# Reading a nanobody interface on a DUF1902 protein

The surface this nanobody covers on its target, a bacterial DUF1902 domain-containing protein, has two parts: a stretch of strands and loops, and a helical face that mixes greasy and charged side chains.

Target: MNEVLFIRAEWDDEANVWVATSDDVPGLATEADSMEELSAKLRIMVPELLDANGYPDGVDVPYELLARKFFVAQRNAA

Starting nanobody: EVQLQASGGGLVQAGGSLRLSCAASRSIVSFDIMGWYRQAPGKQRELVASISSRGITQYPDSVKGRFAISRDNAENTVYLQMNSLKPEDTAVYYCNTMIDGGTMFWGQGTQVTVSS

The predicted pose of the binder on its target:
Amino acid sequence: MNEVLFIRAEWDDEANVWVATSDDVPGLATEADSMEELSAKLRIMVPELLDANGYPDGVDVPYELLARKFFVAQRNAA
Amino acid sequence: EVQLQASGGGLVQAGGSLRLSCAASRSIVSFDIMGWYRQAPGKQRELVASISSRGITQYPDSVKGRFAISRDNAENTVYLQMNSLKPEDTAVYYCNTMIDGGTMFWGQGTQVTVSS
């Protein structure tokens, strides 16, 4: 398998967590308070989910974590 | 350790419905992912539904719109509602859970057989 798997992380403003999902890693849905924590979780979760779906053993599978967070710059009135 | 008990399989005619249950030996509130997988003879195991601790669900295209996963935290149970069943859905169905960001536990399988 030569393709890079894509994982999206989106910030949930109401829950104050990063939510990770992927169309390429079946079953992946998780959250974490920080990108550092999320990245650490994914390092373990992604291989386990690929194994659960019967992907071949012993093949390193590259994946990319892409994060998006929306901000509004508040400006003082003059 | 977590023990998972899957039940609710059986024989059903095409177009029929079944509801699978996966009862956990402890509270499921903190489980990261709970899922249902199936494996037919000679086929690779595949995800058919997953639900996160926040209620985010995922389905492959082959079952989307026909299967619905849900969780009942009070009963420590996850359900799979299977509607409009087809002979191609015939398989052993397994539930599993992922805890602590990576530890995965599997239940025993339950046979679903869909006759034409």
């Amino acid at each position: 398998m030569n393709e890079v798997l894509f994982i999206r992380a989106e910030w949930d403003d109401e829950a104050n967590v990063w939510v990770a999902t992927s169309d390429d890693v079946p079953g992946l849905a998780t959250e974490a308070d920080s990108m550092e924590e999320l990245s650490a979780k994914l390092r373990i979760m992604v291989p386990e989910l690929l194994d659960a779906n019967g992907y071949p053993d012993g093949v390193d599978v590259p994946y990319e974590l892409l994060a998006r967070k929306f901000f509004v710059a508040q400006r003082n009135a003059a | 350790e977590v023990q998972l008990q899957a039940s609710g399989g059986g024989l059903v005619q095409a177009g029929g419905s079944l509801r699978l249950s996966c009862a956990a030996s402890r509270s499921i509130v903190s489980f990261d992912i709970m899922g249902w997988y199936r494996q037919a003879p000679g086929k690779q195991r595949e995800l058919v539904a997953s639900i996160s601790s926040r209620g985010i669900t995922q389905y492959p295209d082959s079952v989307k719109g026909r299967f619905a996963i849900s969780r009942d935290n009070a009963e420590n149970t996850v359900y799979l509602q299977m509607n409009s069943l087809k002979p191609e859905d015939t398989a052993v169905y397994y539930c599993n859970t992922m805890i602590d960001g990576g530890t995965m536990f599997w239940g025993q399988g339950t046979q679903v057989t869909v006759s034409s």

Numbering runs sequentially along each chain, with no antibody scheme. The binder's CDR2 lies along target G27 to E31, its CDR1 and CDR3 meet the helical face, and its framework covers target A52 to G54.

All structures and changes in binding here are computed, and none has been measured. Each candidate makes swaps in the binder and is compared with its parent, the best design so far.

## 1. S52I/S53H/Q58W

In CDR2, S52 rests on target A29, S53 hydrogen-bonds to target E31, and Q58 bonds to the target backbone at G27 and L28. In the model, these swaps seem unfavorable to binding, so the parent stays.

I52 and H53 keep the old partners, while W58 lies against target P26 and G27 without the backbone bonds. Lost bonding or added bulk could be responsible.

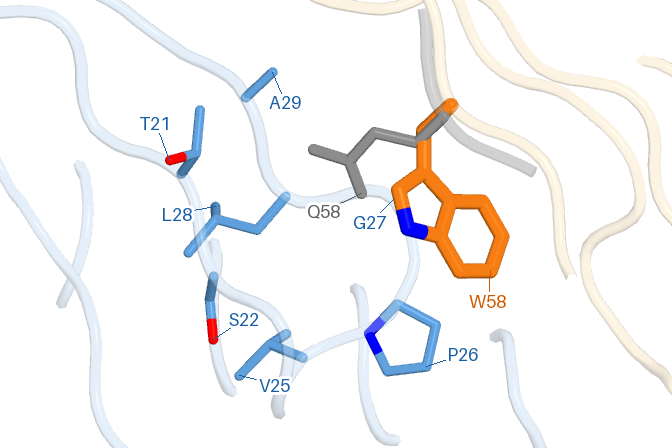
Q58W near target P26, G27 and L28, with the old side chain gray, the new one orange and target residues blue. Only one of the repeated predictions is pictured each time, with dashes for its possible hydrogen bonds; the text follows the consensus of the predictions, so the two can differ.

## 2. S52K/S53D/R54S

These swaps replace the same two serines along with R54, which forms a salt bridge to target D12 and touches E31. The variant seems, by prediction, to bind far less strongly than the parent and is dropped.

The model cannot place it reliably, so its contacts are unknown. An aspartate beside target E31 might be repelled, but no single swap can be blamed.

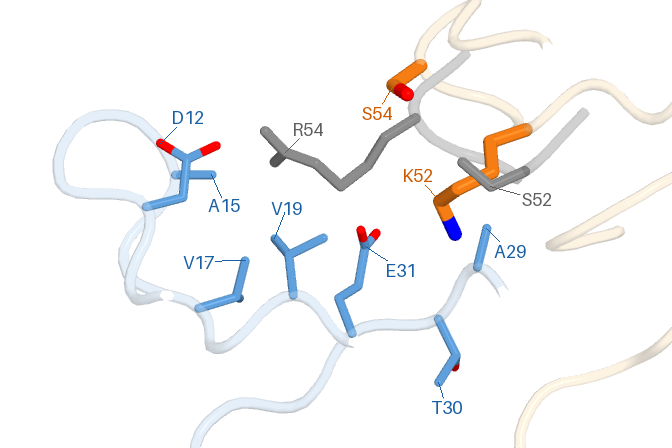
S52K and R54S near target D12, A29 and E31.

## 3. M98V/G101I/G102V

In CDR3, M98 lies on target M45, E48 and L49, while the two glycines only graze the helix. These swaps probably leave the binder holding the target far less tightly in the model, and the parent remains.

No dependable pose emerges. Valine may be too short at 98, or the loop may need its glycines to bend.

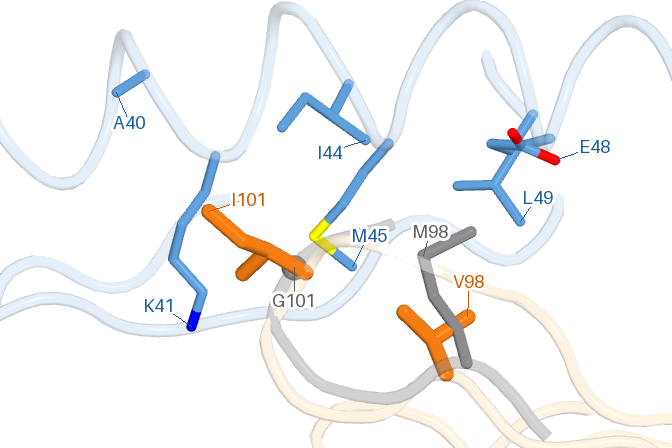
M98V and G101I beside target I44, M45, E48 and L49.

## 4. I33L

I33, in CDR1, sits on a hydrophobic patch made of target A29, M45 and L49. Versus the parent, I33L is probably the stronger binder by prediction, and it becomes the new parent.

Leucine touches the same patch, but CDR2 shifts its bonding. Binder S50 now bonds to the target's G27 backbone and S52 to its E31, while Q58 loses its backbone bonds. Moving the side chain's branch one carbon outward may let the surfaces settle together better.

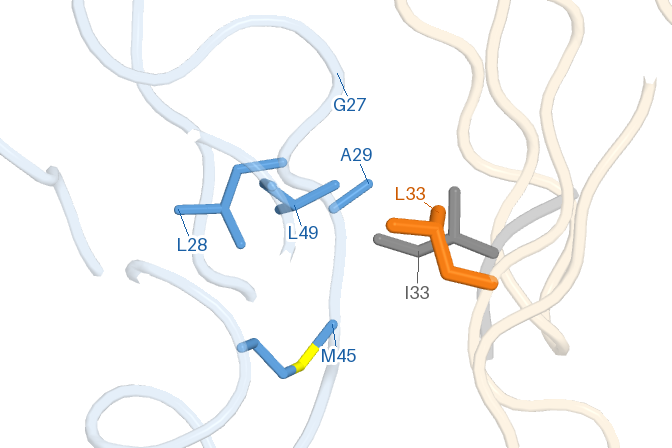
I33L among target A29, M45 and L49.

## 5. S52K

S52 now both touches target A29 and bonds to E31. The modelled interface after S52K is plausibly far less stable, and serine stays.

There is no trustworthy pose to inspect. Lysine might seem a natural partner for glutamate, but it is probably too long for a position so close to the strand. This swap alone could account for candidate 2.

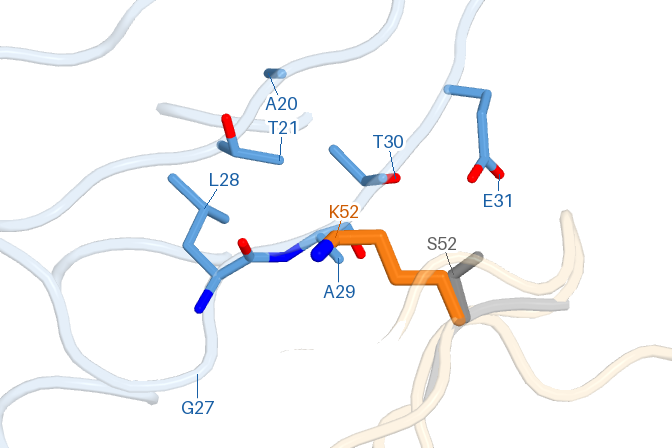
S52K laid onto the earlier design's pose, near target A29, T30 and E31.

## 6. R54Y/Q58M/M98F

In this parent, R54 touches target V17 and E31, Q58 touches T21 and G27, and M98 touches M45 and E48. By prediction, the variant should bind more tightly, and all three swaps carry forward.

Y54 adds target A15, M58 keeps G27, and F98 adds L49. Nearby, binder T103 and the M104 backbone engage target E48. Fuller hydrophobic coverage is a reasonable explanation, though the swaps share the credit.

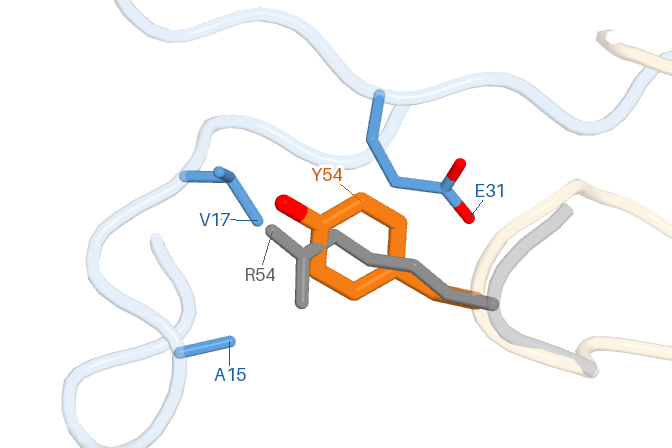
R54Y beside target A15, V17 and E31.

## 7. S53G/Y54R/M58K

S53 bonds to target E31, Y54 covers A15, V17 and E31, and M58 rests on G27. These swaps seem inconsequential for predicted binding, so the parent is kept.

G53 gives up the bond, R54 touches only E31, and K58 reaches target T21 as well as G27. This tolerance hints that F98 mattered most in candidate 6, although gains and losses here could cancel.

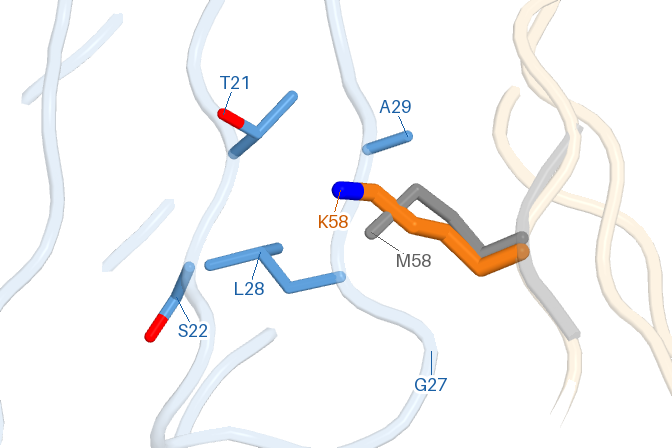
M58K near target T21 and G27.

## 8. I56V

I56, in CDR2, lies on target V19 and A29. The I56V variant seems to bind about as strongly as the parent in the model and is not adopted.

Valine keeps A29 but no longer reaches V19, suggesting that the outer contact contributes little.

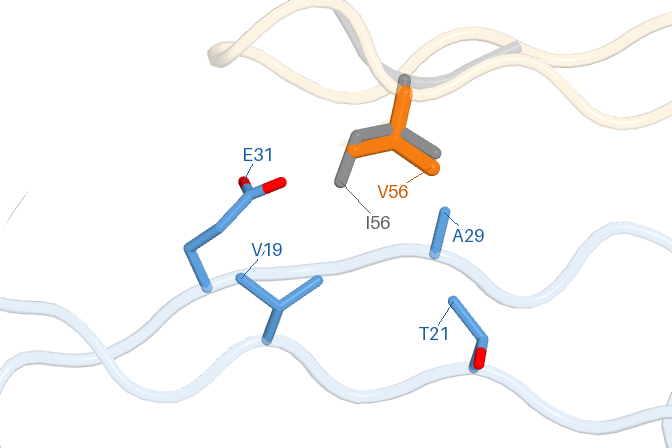
I56V near target V19 and A29.

## 9. L33G/S50D/T103S

L33 fills the target's hydrophobic patch, S50 bonds to its G27 backbone, and T103 leans on its E48. These swaps probably leave predicted binding far weaker, and the parent stands.

The model finds no convincing arrangement. Glycine would leave the patch uncovered and aspartate could bury a charge, so either might be costly.

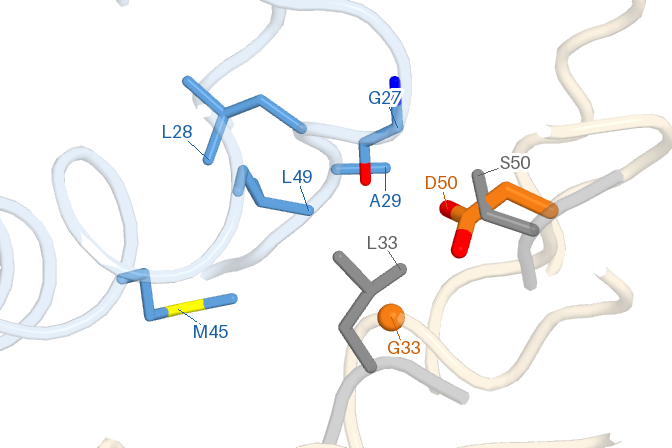
L33G and S50D near target G27, A29, M45 and L49.

## 10. F98Q

F98 spans target M45, E48 and L49. Versus the parent, F98Q is probably the weaker binder in the model, so phenylalanine stays.

Glutamine touches M45 and bonds to its backbone, but both it and binder T103 lose touch with E48, and L49 is out of reach. A new hydrogen bond apparently does not repay the lost packing.

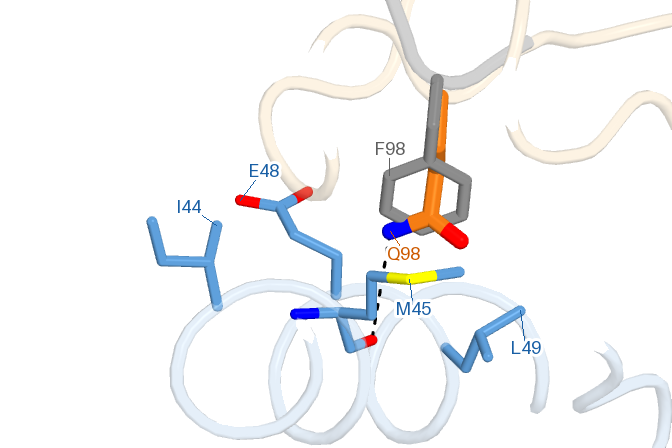
F98Q against target M45, E48 and L49.

## 11. S53A/Y54K/G101M

S53 and Y54 both meet target E31, with Y54 also covering A15 and V17, while G101 skims I44. The computed interface after these swaps is plausibly as stable as before, and the parent is unchanged.

A53 loses its bond, K54 touches E31 and bonds to it through the binder backbone, and M101 finds target A40. Again, the S53 bond and the ring at 54 look dispensable.

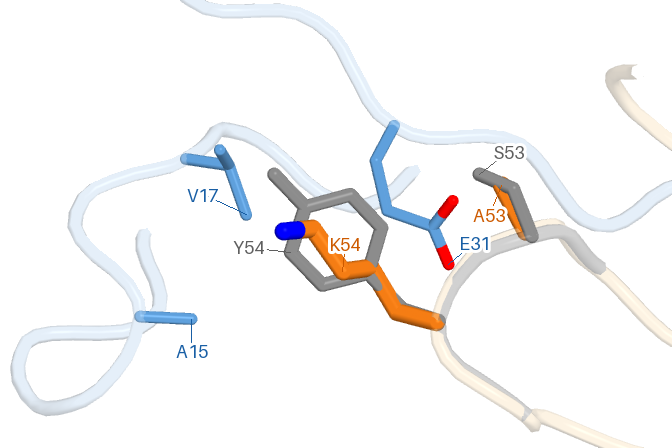
Y54K and S53A near target A15, V17 and E31.

## 12. F98N

This swap again replaces the ring covering target M45, E48 and L49. By prediction, F98N should bind less tightly than the parent, and it is set aside.

Asparagine hardly reaches M45, and binder M104 slips off target A52. Together with glutamine, it suggests that this spot needs a sizeable nonpolar side chain.

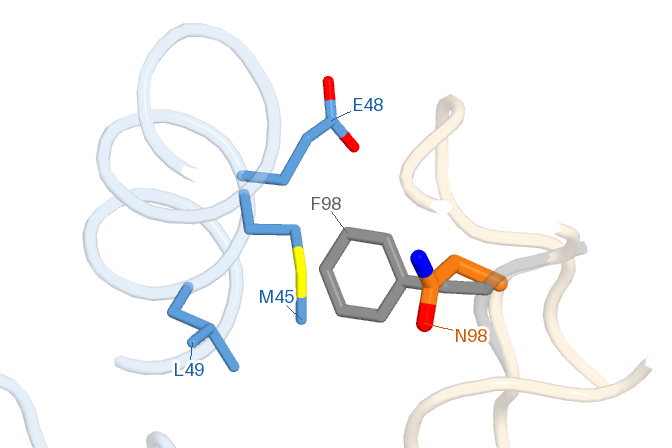
F98N facing target M45, E48 and L49.

## 13. S52H/F98W/T103L

S52 meets target A29 and E31, F98 lies on the helix, and T103 touches target E48. In the model, this set seems strongly unfavorable to binding and is discarded.

H52 touches target A29, T30 and E31 without a hydrogen bond. W98 leaves L49 for K41 and I44 and bonds to E48, which L103 scarcely meets. Binder L33 loses target A29, and S53 and Y54 lose contacts with E31. The larger side chains may be prying the binder off the strand.

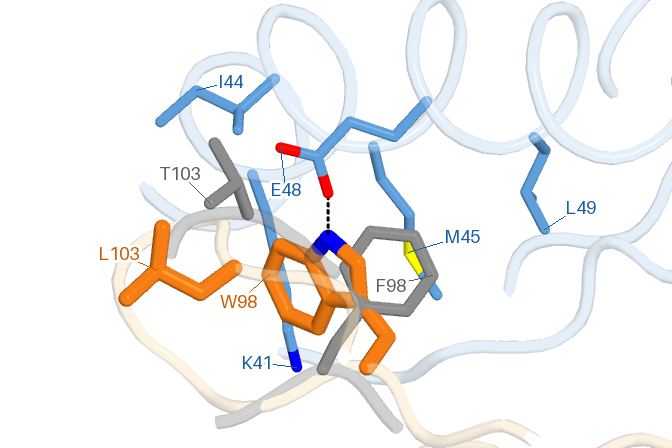
F98W and T103L along target K41, I44, M45 and E48.

## 14. Y54H

Y54 covers target A15, V17 and E31. The Y54H variant seems, by prediction, to bind about as strongly as the parent, which keeps its place.

Histidine gives up A15 and V17 but hydrogen-bonds to E31. Position 54 appears to accept quite different ways of meeting that glutamate.

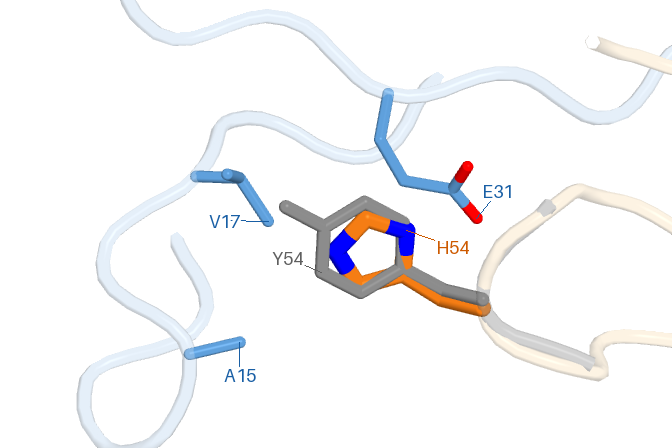
Y54H beside target A15, V17 and E31.

## 15. L33Y

L33 bridges target A29 on the strand and M45 and L49 on the helix. L33Y probably leaves the modelled binder attached far less tightly, so leucine stays.

Tyrosine retains only L49. Contacts shift elsewhere too: binder D32 loses a bond to target T30, while binder Y37 gains one to target N53. The rigid ring, with its polar tip, probably fits this patch poorly.

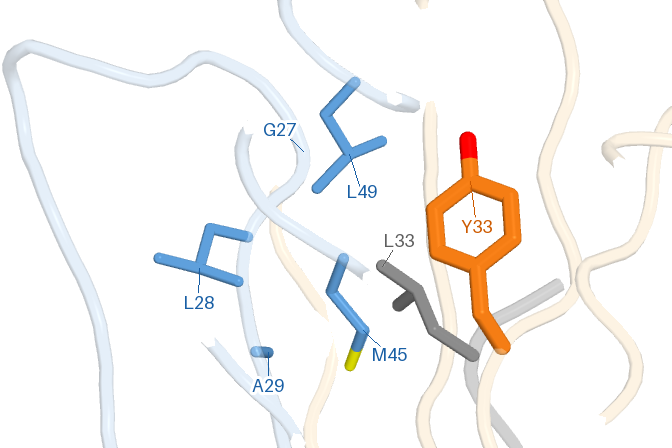
L33Y near target A29, M45 and L49.

## 16. S53R/G102R/T103G

S53 bonds to target E31, G102 brushes I44, and T103 rests on E48. Versus the parent, this variant is probably the stronger binder by prediction, and it takes over as parent.

The new residues' contacts do not explain the gain: R53 and G103 hardly touch the target, and R102 has no lasting partner. Elsewhere, binder D32 moves away from the like charge of target E31, D32 and F98 press on target K41, and F98 leaves L49. Binder R45 gains a bond to the target's D51 backbone. The loops may sit better, or added positive charge may suit this acidic target.

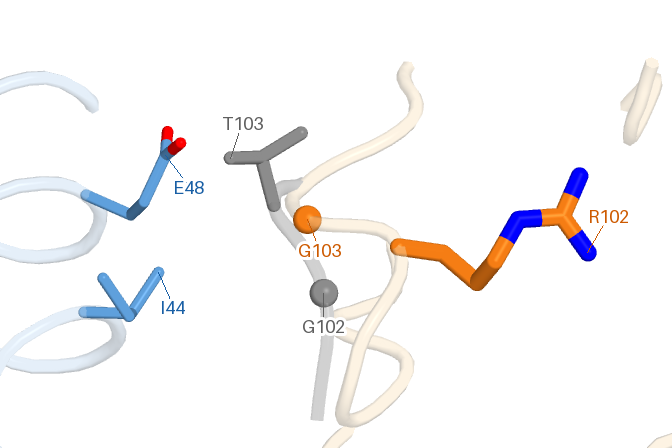
T103G and G102R near target I44 and E48.

## 17. D32E/L33F/D100Y

D32 forms a salt bridge with target K41, D100 also touches K41, and L33 occupies the hydrophobic patch. The predicted interface after these swaps is plausibly far less stable, and the parent holds.

No reliable pose is available. Another ring at 33 recalls L33Y, though disturbing the aspartates around target K41 could also hurt.

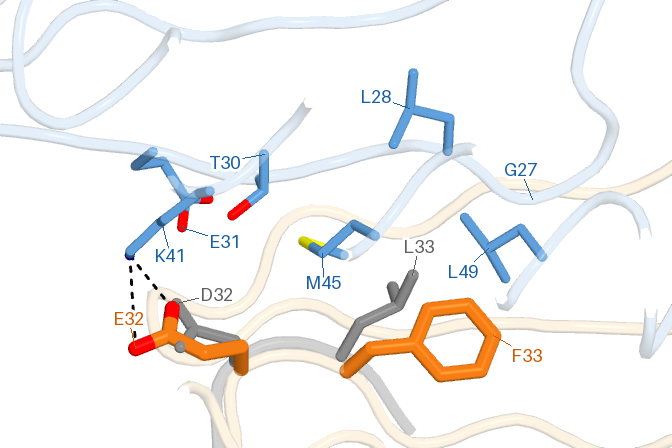
D32E and L33F near target K41, M45 and L49.

## 18. D32S/S52T/F98G

D32 pairs with target K41, S52 meets A29 and E31, and F98 covers K41, I44, M45 and E48. By prediction, the variant should bind far less tightly than the parent and is not kept.

Its placement is too uncertain to read. It removes the salt-bridging charge and the ring together, so the effect of S52T cannot be separated out.

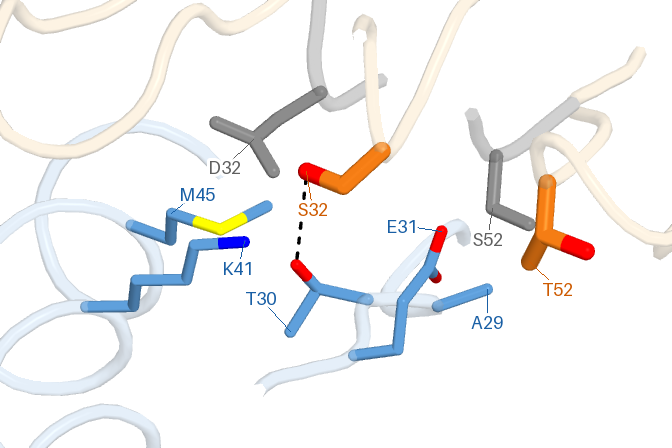
D32S and S52T near target A29, E31 and K41.

## What this target wants

The best design is candidate 16, which carries I33L/S53R/R54Y/Q58M/M98F/G102R/T103G. It is predicted to bind far better than the start, and its interface is modelled with confidence.

Final nanobody: EVQLQASGGGLVQAGGSLRLSCAASRSIVSFDLMGWYRQAPGKQRELVASISRYGITMYPDSVKGRFAISRDNAENTVYLQMNSLKPEDTAVYYCNTFIDGRGMFWGQGTQVTVSS

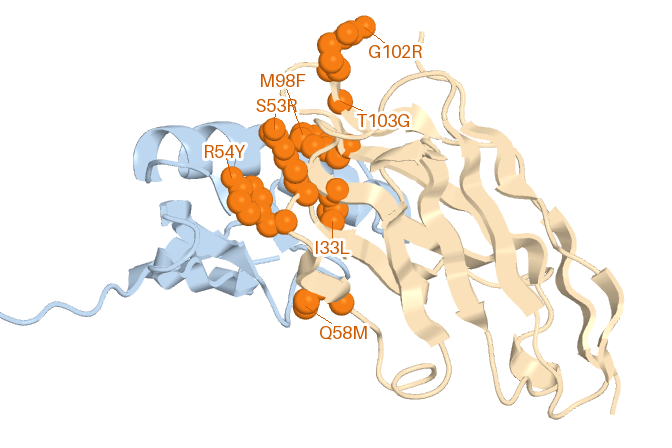
The final complex, with the target pale blue, the binder pale orange and side chains that differ from the start as orange spheres.

The predictions favor a well-fitted hydrophobic center. Binder position 33 does best with leucine, joining target A29, M45 and L49. Position 98 suits a large nonpolar side chain, with phenylalanine covering the helix around target M45.

Along the target's G27 to E31 stretch, the predictions favor small serines at binder 50 and 52, which hydrogen-bond at close range. Binder D32 supplies a negative charge for target K41, although neither it nor S50 is tested alone. Framework residues Y37, Q44, R45, L47 and W106 hold the target around A52 to G54 and are never varied.

Binder positions 53, 54, 56 and 58 look more forgiving. The predictions argue against aromatic rings at 33, long or bulky side chains at 52, and polar amides at 98, even when a swap offers a new hydrogen bond or an inviting charge pair.